Our target is a DUF4265 domain-containing protein from Rhodanobacteraceae. The site lies across a set of strands bearing charged and aromatic side chains, bordered by loops and a helical stretch with exposed hydrophobic residues.

Here is the target: MMHCELVPGRGIRHDDTEIFFGMQRSAVRAALGQPTETIWGDEDEYASGSDDWLRLRYLDGKLCDIEVLGGSLTHKGIELKNTEFRALRDALHNSGFVLEDETEWLSEGRDCIDLQIVVATADDLINEPETGDGIAWVITSSDFRVEAAD

And here is our starting minibinder, 71 residues long: NKLFKKIREKLENGELSYFSANYFEYLAHKYLYENEDEEDDEEVKEVRELYEALREEAEKLYEEFKKKRKQ

This is the structural model for those sequences.
Amino acid sequence: MMHCELVPGRGIRHDDTEIFFGMQRSAVRAALGQPTETIWGDEDEYASGSDDWLRLRYLDGKLCDIEVLGGSLTHKGIELKNTEFRALRDALHNSGFVLEDETEWLSEGRDCIDLQIVVATADDLINEPETGDGIAWVITSSDFRVEAAD
Amino acid sequence: NKLFKKIREKLENGELSYFSANYFEYLAHKYLYENEDEEDDEEVKEVRELYEALREEAEKLYEEFKKKRKQ
């Protein structure tokens, strides 16, 4: 299973390698290897067979969005991706973080402002209860600014 | 299956964002990969058509998202 650590407001860490906003695309590719697919010219997709892992988006050649579709993403021992909604909400709240019921940053999902992430369940995206409480994606972006910290 | 029929409905009704379309594209691609030996199956054919439509819609939605990002 692929493992990443979230570095709130900066990006992720994978195998002690930092993948941070503002890095050049070539530097990210040197760190992670060649993407499985490049789409629209500015999105690199990393996958293992049928299982997507990361989608990375670049603005002017610099990393601006990280979307985690698979594997594990942790912060301070809290699993953010390889989990389900109730467990995630409870773990975040027990650690002093708030998972909102809505997002101010994207069109779908739930904000965790202190971590600068947006989380979506499959049900959030499809509106079908049988899709379950699994986490569809966790997205962090250089655009996810905390106004109080500005 | 019922999941892909619901996704098709959302696509046809214009109810997707880039991030939902992008995820639904992934789901369709995963299904097609796991059923690559079943190309004559009617459900596989329907999901392949949906996958291609999702890619087209995702491209449009991505351009819209990029415009908003630059505002």
């Amino acid at each position: 299973m692929m493992h990443c650590e979230l570095v709130p407001g900066r990006g992720i860490r994978h195998d002690d390698t930092e993948i941070f906003f503002g890095m050049q695309r070539s530097a990210v590719r040197a760190a992670l290897g060649q993407p499985t697919e490049t789409i629209w010219g500015d999105e690199d997709e990393y996958a293992s067979g049928s299982d997507d892992w990361l989608r990375l988006r670049y603005l002017d050649g610099k990393l601006c969005d990280i979307e985690v579709l698979g594997g594990s993403l942790t912060h301070k021992g809290i699993e953010l991706k390889n989990t389900e909604f109730r467990a995630l909400r409870d773990a975040l709240h027990n650690s002093g973080f708030v998972l909102e019921d809505e997002t101010e940053w994207l069109s779908e999902g739930r904000d965790c402002i202190d971590l600068q992430i947006v989380v979506a369940t499959a049900d959030d995206l499809i509106n079908e209860p049988e899709t379950g409480d699994g986490i569809a994606w966790v997205i962090t972006s250089s655009d996810f600014r905390v106004e109080a910290a500005d | 299956n019922k999941l892909f029929k619901k996704i098709r409905e959302k696509l046809e009704n214009g109810e997707l964002s880039y991030f939902s379309a992008n995820y639904f594209e992934y789901l369709a691609h995963k299904y097609l990969y796991e059923n690559e030996d079943e190309e004559d199956d009617e459900e596989v054919k329907e999901v392949r058509e949906l996958y291609e439509a999702l890619r087209e819609e995702a491209e449009k939605l991505y351009e819209e998202f990029k415009k908003k990002r630059k505002q």

Every structure and binding effect we discuss is a model's prediction, and none is an experimental finding.

## Mutant 1: E59K

We begin with E59K, which is level with the starting design by the score. In the binder's third helix, glutamate and lysine both rest against the target's Trp40, suggesting that this contact cares little about charge. The starting design remains the current lead.

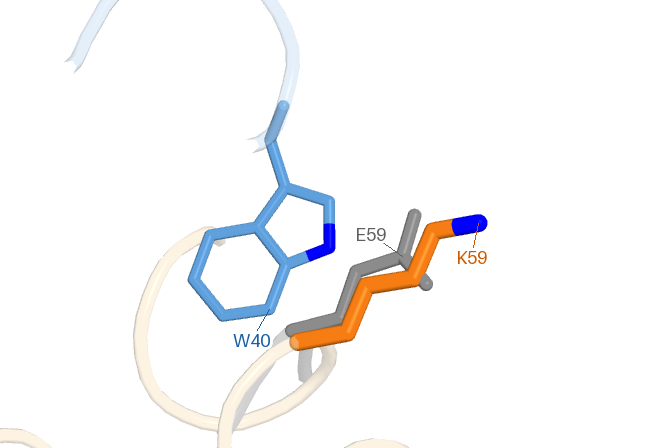
E59K beside target Trp40, with the old side chain gray, the new one orange and the target blue. Only one of the repeated predictions is pictured each time, with dashes for its possible hydrogen bonds; the text follows the consensus of the predictions, so the two can differ.

## Mutant 2: K10V

K10V is inferior by the score. Lys10, in the binder's first helix, lies against the target's Ile126, whereas valine finds no lasting partner. Lysine's long carbon chain probably supplies reach that valine lacks, so we keep it.

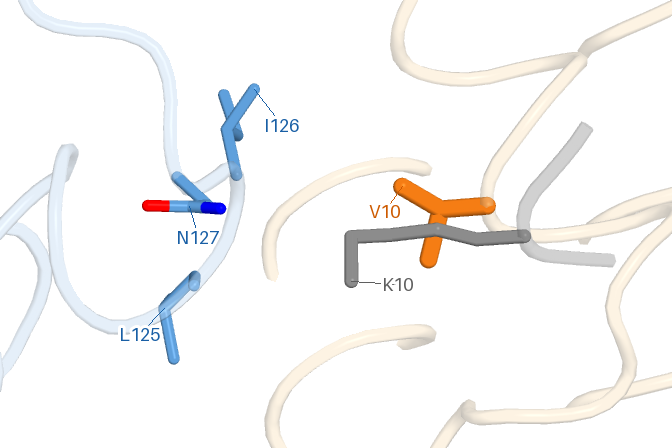
K10V with target Leu125, Ile126 and Asn127.

## Mutant 3: A58F

By the score, A58F is far inferior. In the binder's third helix, both alanine and phenylalanine meet target Trp40, while farther along, binder Arg69 loses its salt bridge to target Asp143. The bulky ring may shift the helix, though the contacts hardly explain so large a drop.

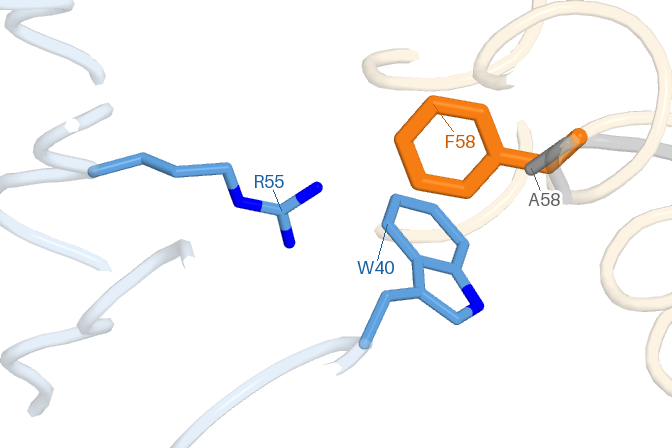
A58F with target Trp40 and Arg55.

## Mutant 4: Y18V

Next is Y18V, far inferior to the current lead by the score. Tyr18, in the binder's second helix, hydrogen-bonds to target Glu43 and leans on target Arg57. Valine keeps neither contact, presumably because this polar patch calls for tyrosine's length and hydroxyl group.

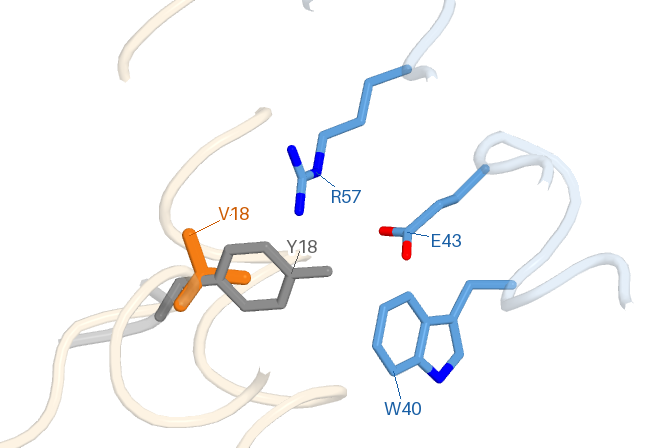
Y18V with target Trp40, Glu43 and Arg57.

## Mutant 5: E25F and R69P

Together, E25F and R69P are far inferior by the score. In the binder's second helix, Glu25 sits near a like charge, target Glu45; phenylalanine removes that pairing but only grazes target Ile39. In the third helix, proline gives up binder Arg69's salt bridges to target Asp65 and Asp143. Proline can also disrupt a helix, but we cannot divide the blame between the mutations.

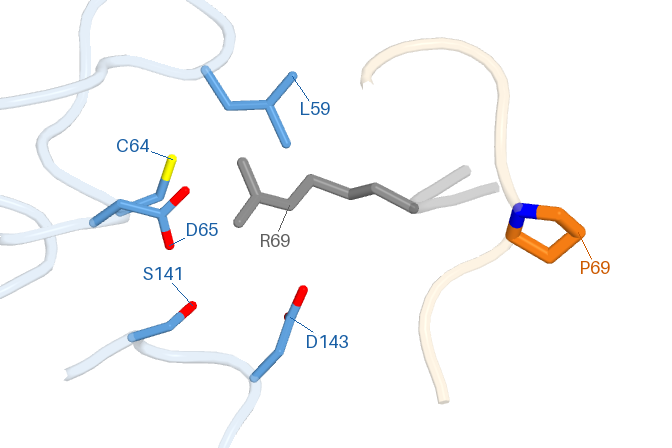
R69P with target Asp65, Ser141 and Asp143.

## Mutant 6: E25L and F65V

E25L with F65V leaves the score about unchanged. Binder Leu25 removes the same charge pairing and just brushes target Trp40. In the third helix, binder Phe65 scarcely reaches target Asp65, and valine has no steady partner. Binder Lys70 gains contact with target Leu59, while some polar links disappear elsewhere. Gains and losses may cancel, and neither mutation goes forward.

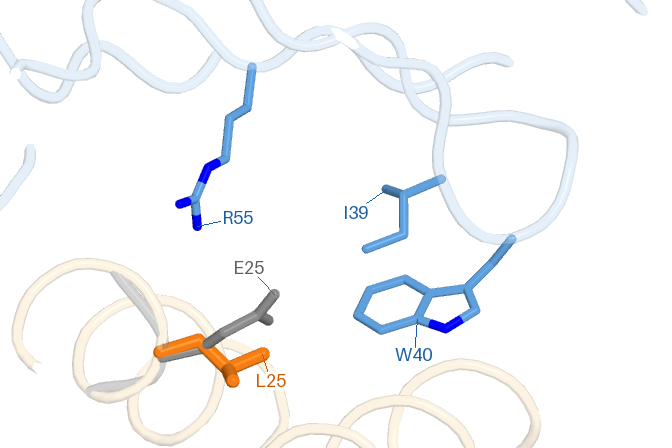
E25L with target Ile39, Trp40 and Arg55.

## Mutant 7: K6V and Y23Q

The mutant carrying K6V and Y23Q is far inferior by the score. In the current lead, the first helix's Lys6 only skims target Ile126 and Glu128, while the second helix's Tyr23 nestles against target Leu125, Ala136 and Trp137. The mutant cannot be placed reliably on the target. Losing the ring from a hydrophobic surface is a plausible cause, although it is not tested alone.

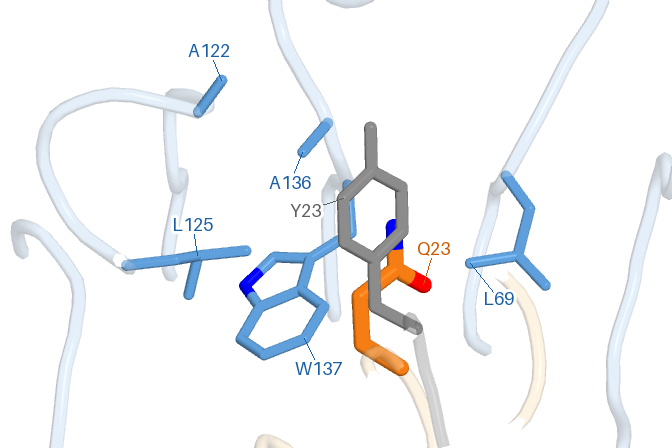
Y23Q with target Leu125, Ala136 and Trp137.

## Mutant 8: Y23K and F65L

Now take Y23K and F65L: far inferior by the score. Again no dependable bound arrangement emerges, so we have no new contacts to inspect. Binder Phe65 has little contact to lose, and both mutants that replace binder Tyr23 fare alike. That suggests its hydrophobic patch tolerates polar or charged replacements poorly.

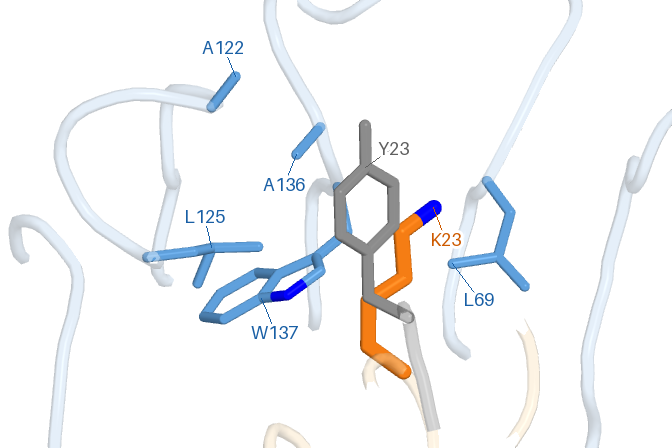
Y23K with target Leu125, Ala136 and Trp137.

## Mutant 9: K66H and R69E

Combining K66H and R69E gives a far inferior design by the score. The binder's third helix normally forms salt bridges from Lys66 to target Asp42, and from Arg69 to target Asp65 and Asp143. Histidine keeps only a glancing contact, and glutamate has no steady one. Bringing negative charge to this acidic region probably adds repulsion, though either mutation could contribute.

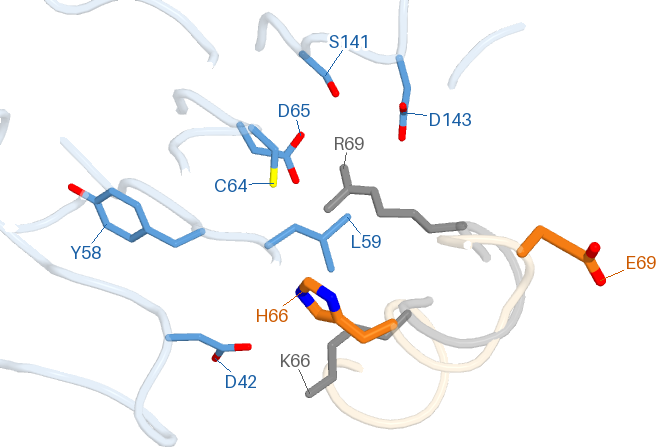
K66H and R69E with target Asp42, Asp65 and Asp143.

## Mutant 10: F19A and F24I

F19A plus F24I is far inferior by the score. In the binder's second helix, Phe19 covers target Leu106, Trp137 and Ile139 and makes a backbone hydrogen bond to that tryptophan. Alanine retains only the tryptophan packing. Binder Phe24 spans target Leu125 and Ile126, while isoleucine reaches only the latter. The first helix's contacts also rearrange, so thinner packing may be unsettling its position.

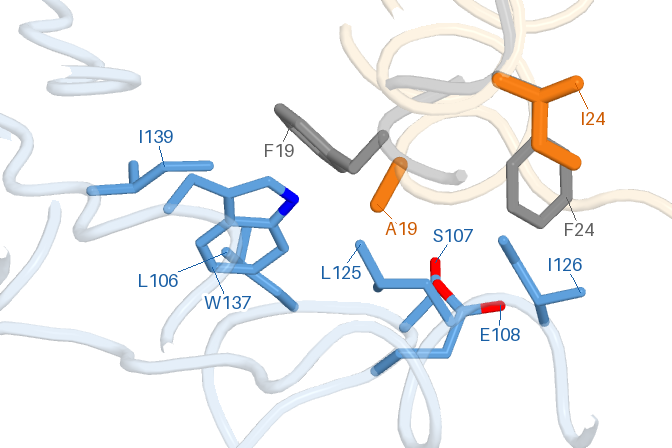
F19A and F24I with target Leu106, Leu125, Ile126, Trp137 and Ile139.

## Mutant 11: F19V and S20A

F19V plus S20A is superior by the score. Binder Val19 preserves phenylalanine's packing partners and the backbone hydrogen bond. Next door, binder Ser20 only grazes target Glu108 and Leu125, whereas alanine settles onto the leucine. Binder Tyr23 also gains target Leu69.

Alanine favors helices and suits a nonpolar neighbor, and valine may allow a closer fit, but neither earns the credit alone. Both go forward in what is now the current lead.

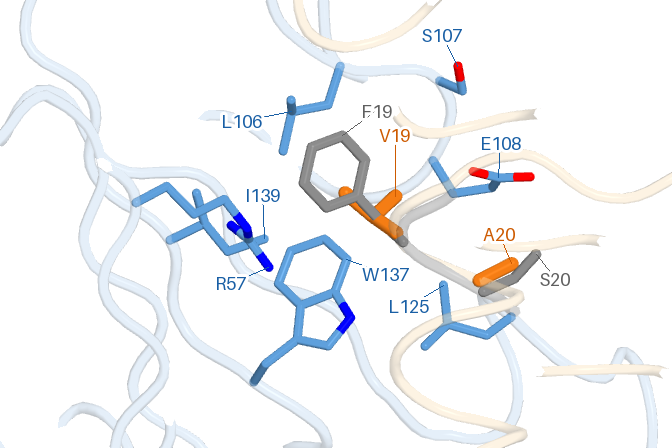
F19V and S20A with target Leu106, Glu108, Leu125, Trp137 and Ile139.

## Mutant 12: E25D

E25D roughly ties the current lead by the score. In this background, binder Glu25 forms a salt bridge with the target's Arg55, and the shorter aspartate does too. Either acid seems adequate, and we retain glutamate.

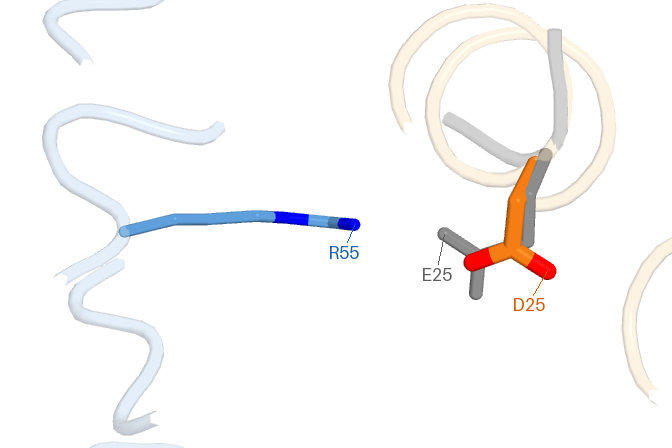
E25D with target Arg55.

## Mutant 13: S17W

With S17W, the design is inferior by the score. Ser17, in the loop before the binder's second helix, hydrogen-bonds to target Glu108. Tryptophan instead lies against target Ser107 and Glu108, and binder Lys2 and Glu25 lose their salt bridges. A large ring appears to be a poor exchange for a small hydrogen-bond donor here.

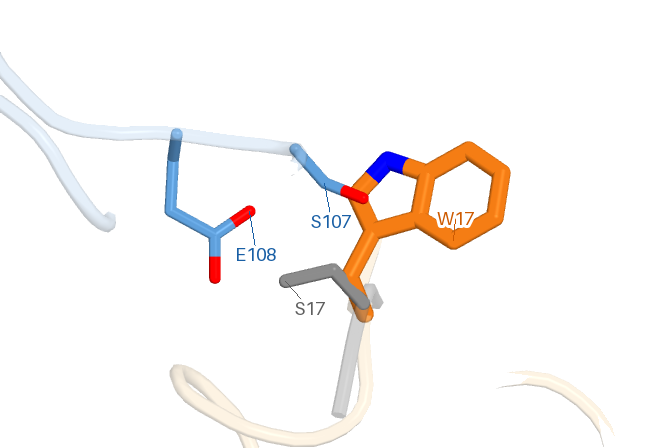
S17W with target Ser107 and Glu108.

## Mutant 14: V19S and F24A

The pair V19S and F24A proves far inferior by the score. Binder Ser19 still touches target Trp137, but loses the backbone hydrogen bond and the packing with target Leu106 and Ile139. Binder Ala24 falls short of target Leu125 and Ile126. As in mutant 10, shrinking both positions probably sacrifices too much hydrophobic contact.

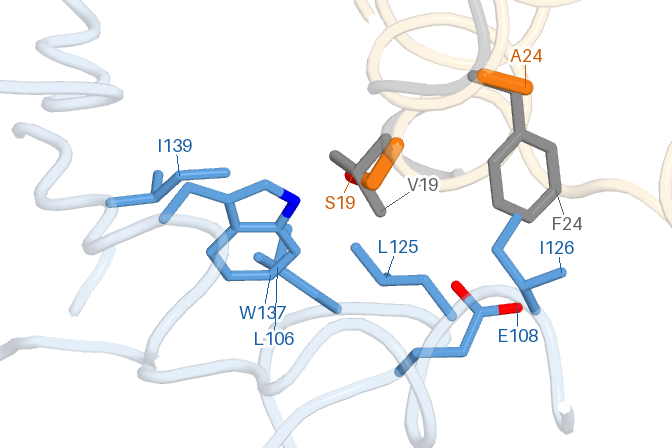
V19S and F24A with target Leu106, Leu125, Ile126, Trp137 and Ile139.

## Mutant 15: N22T

By the score, N22T is superior. Asn22, in the binder's second helix, hydrogen-bonds to target Glu43 and Arg55. Threonine stays packed against that arginine but bonds to target Glu67. Binder Tyr18 picks up a hydrogen bond to the arginine, and binder Tyr26 and His29 gain target Trp53, although some packing with target Leu106 and Trp137 is lost.

The compact side chain may let the helix seat more favorably. N22T joins the current lead.

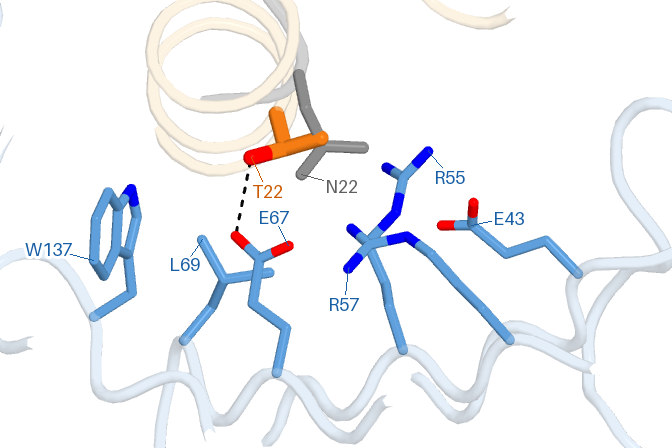
N22T with target Glu43, Arg55 and Glu67.

## Mutant 16: E34D and R69G

E34D with R69G is on a par with the current lead by the score. In the binder's second helix, Asp34 keeps glutamate's hydrogen bond to target Ser50. Binder Gly69 gives up arginine's contacts with target Asp65, Asp143, Leu106 and Ser141.

Unless E34D compensates, those contacts look dispensable here. The drops in mutants 5 and 9 may therefore reflect proline, charge reversal or the accompanying mutations. We adopt neither change.

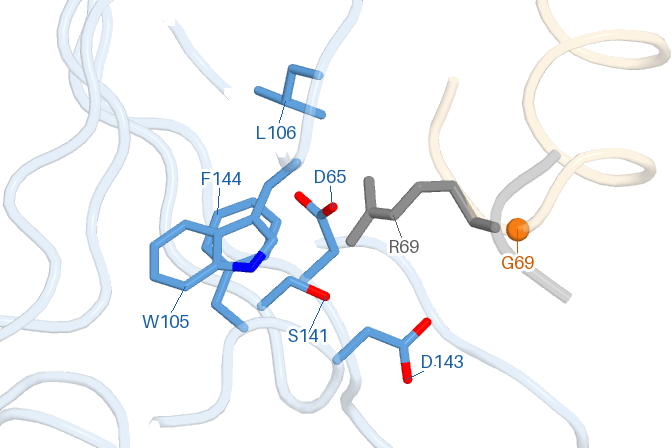
R69G with target Asp65, Leu106, Ser141 and Asp143.

## What the target asks of a binder

The best design overall carries F19V, S20A and N22T. It is superior to the start by the score, and its interface is predicted with confidence.

Here is its sequence: NKLFKKIREKLENGELSYVAATYFEYLAHKYLYENEDEEDDEEVKEVRELYEALREEAEKLYEEFKKKRKQ

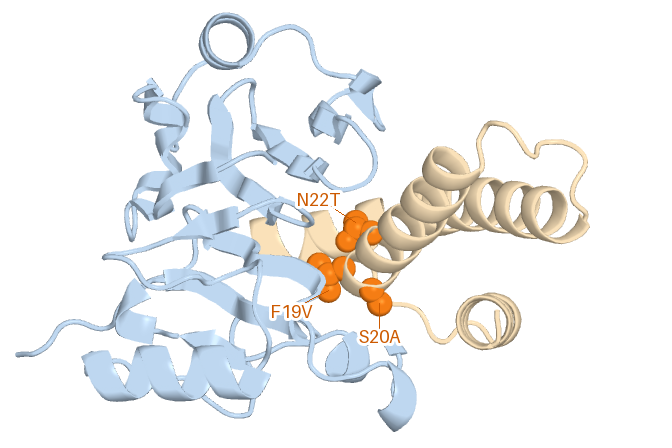
The final complex, with the target pale blue, the binder pale orange and side chains that differ from the start as orange spheres.

The predictions favor an interface built around the binder's second helix. Its hydrophobic side places Val19 against target Trp137 and Ile139, and binder Ala20, Tyr23 and Phe24 around target Leu125. Those preferences come from paired mutations. Toward the charged strands, they favor binder Tyr18 for its reach and hydroxyl, and binder Thr22 as a compact hydrogen-bonding partner.

At the binder's edges, they favor a long side chain at 10, a small polar one at 17 and a small one at 58. Either acid serves at 25, and either charge at 59. Basic residues at 66 and 69 complement the target's aspartates, though the arginine appears optional.

The changes to avoid in the binder, by these predictions, are shortening 10 or 18 to valine, adding large rings at 17 or 58, and shrinking 19 and 24 together. With less certainty about individual blame, they also disfavor glutamine or lysine at 23, and proline or glutamate at 69.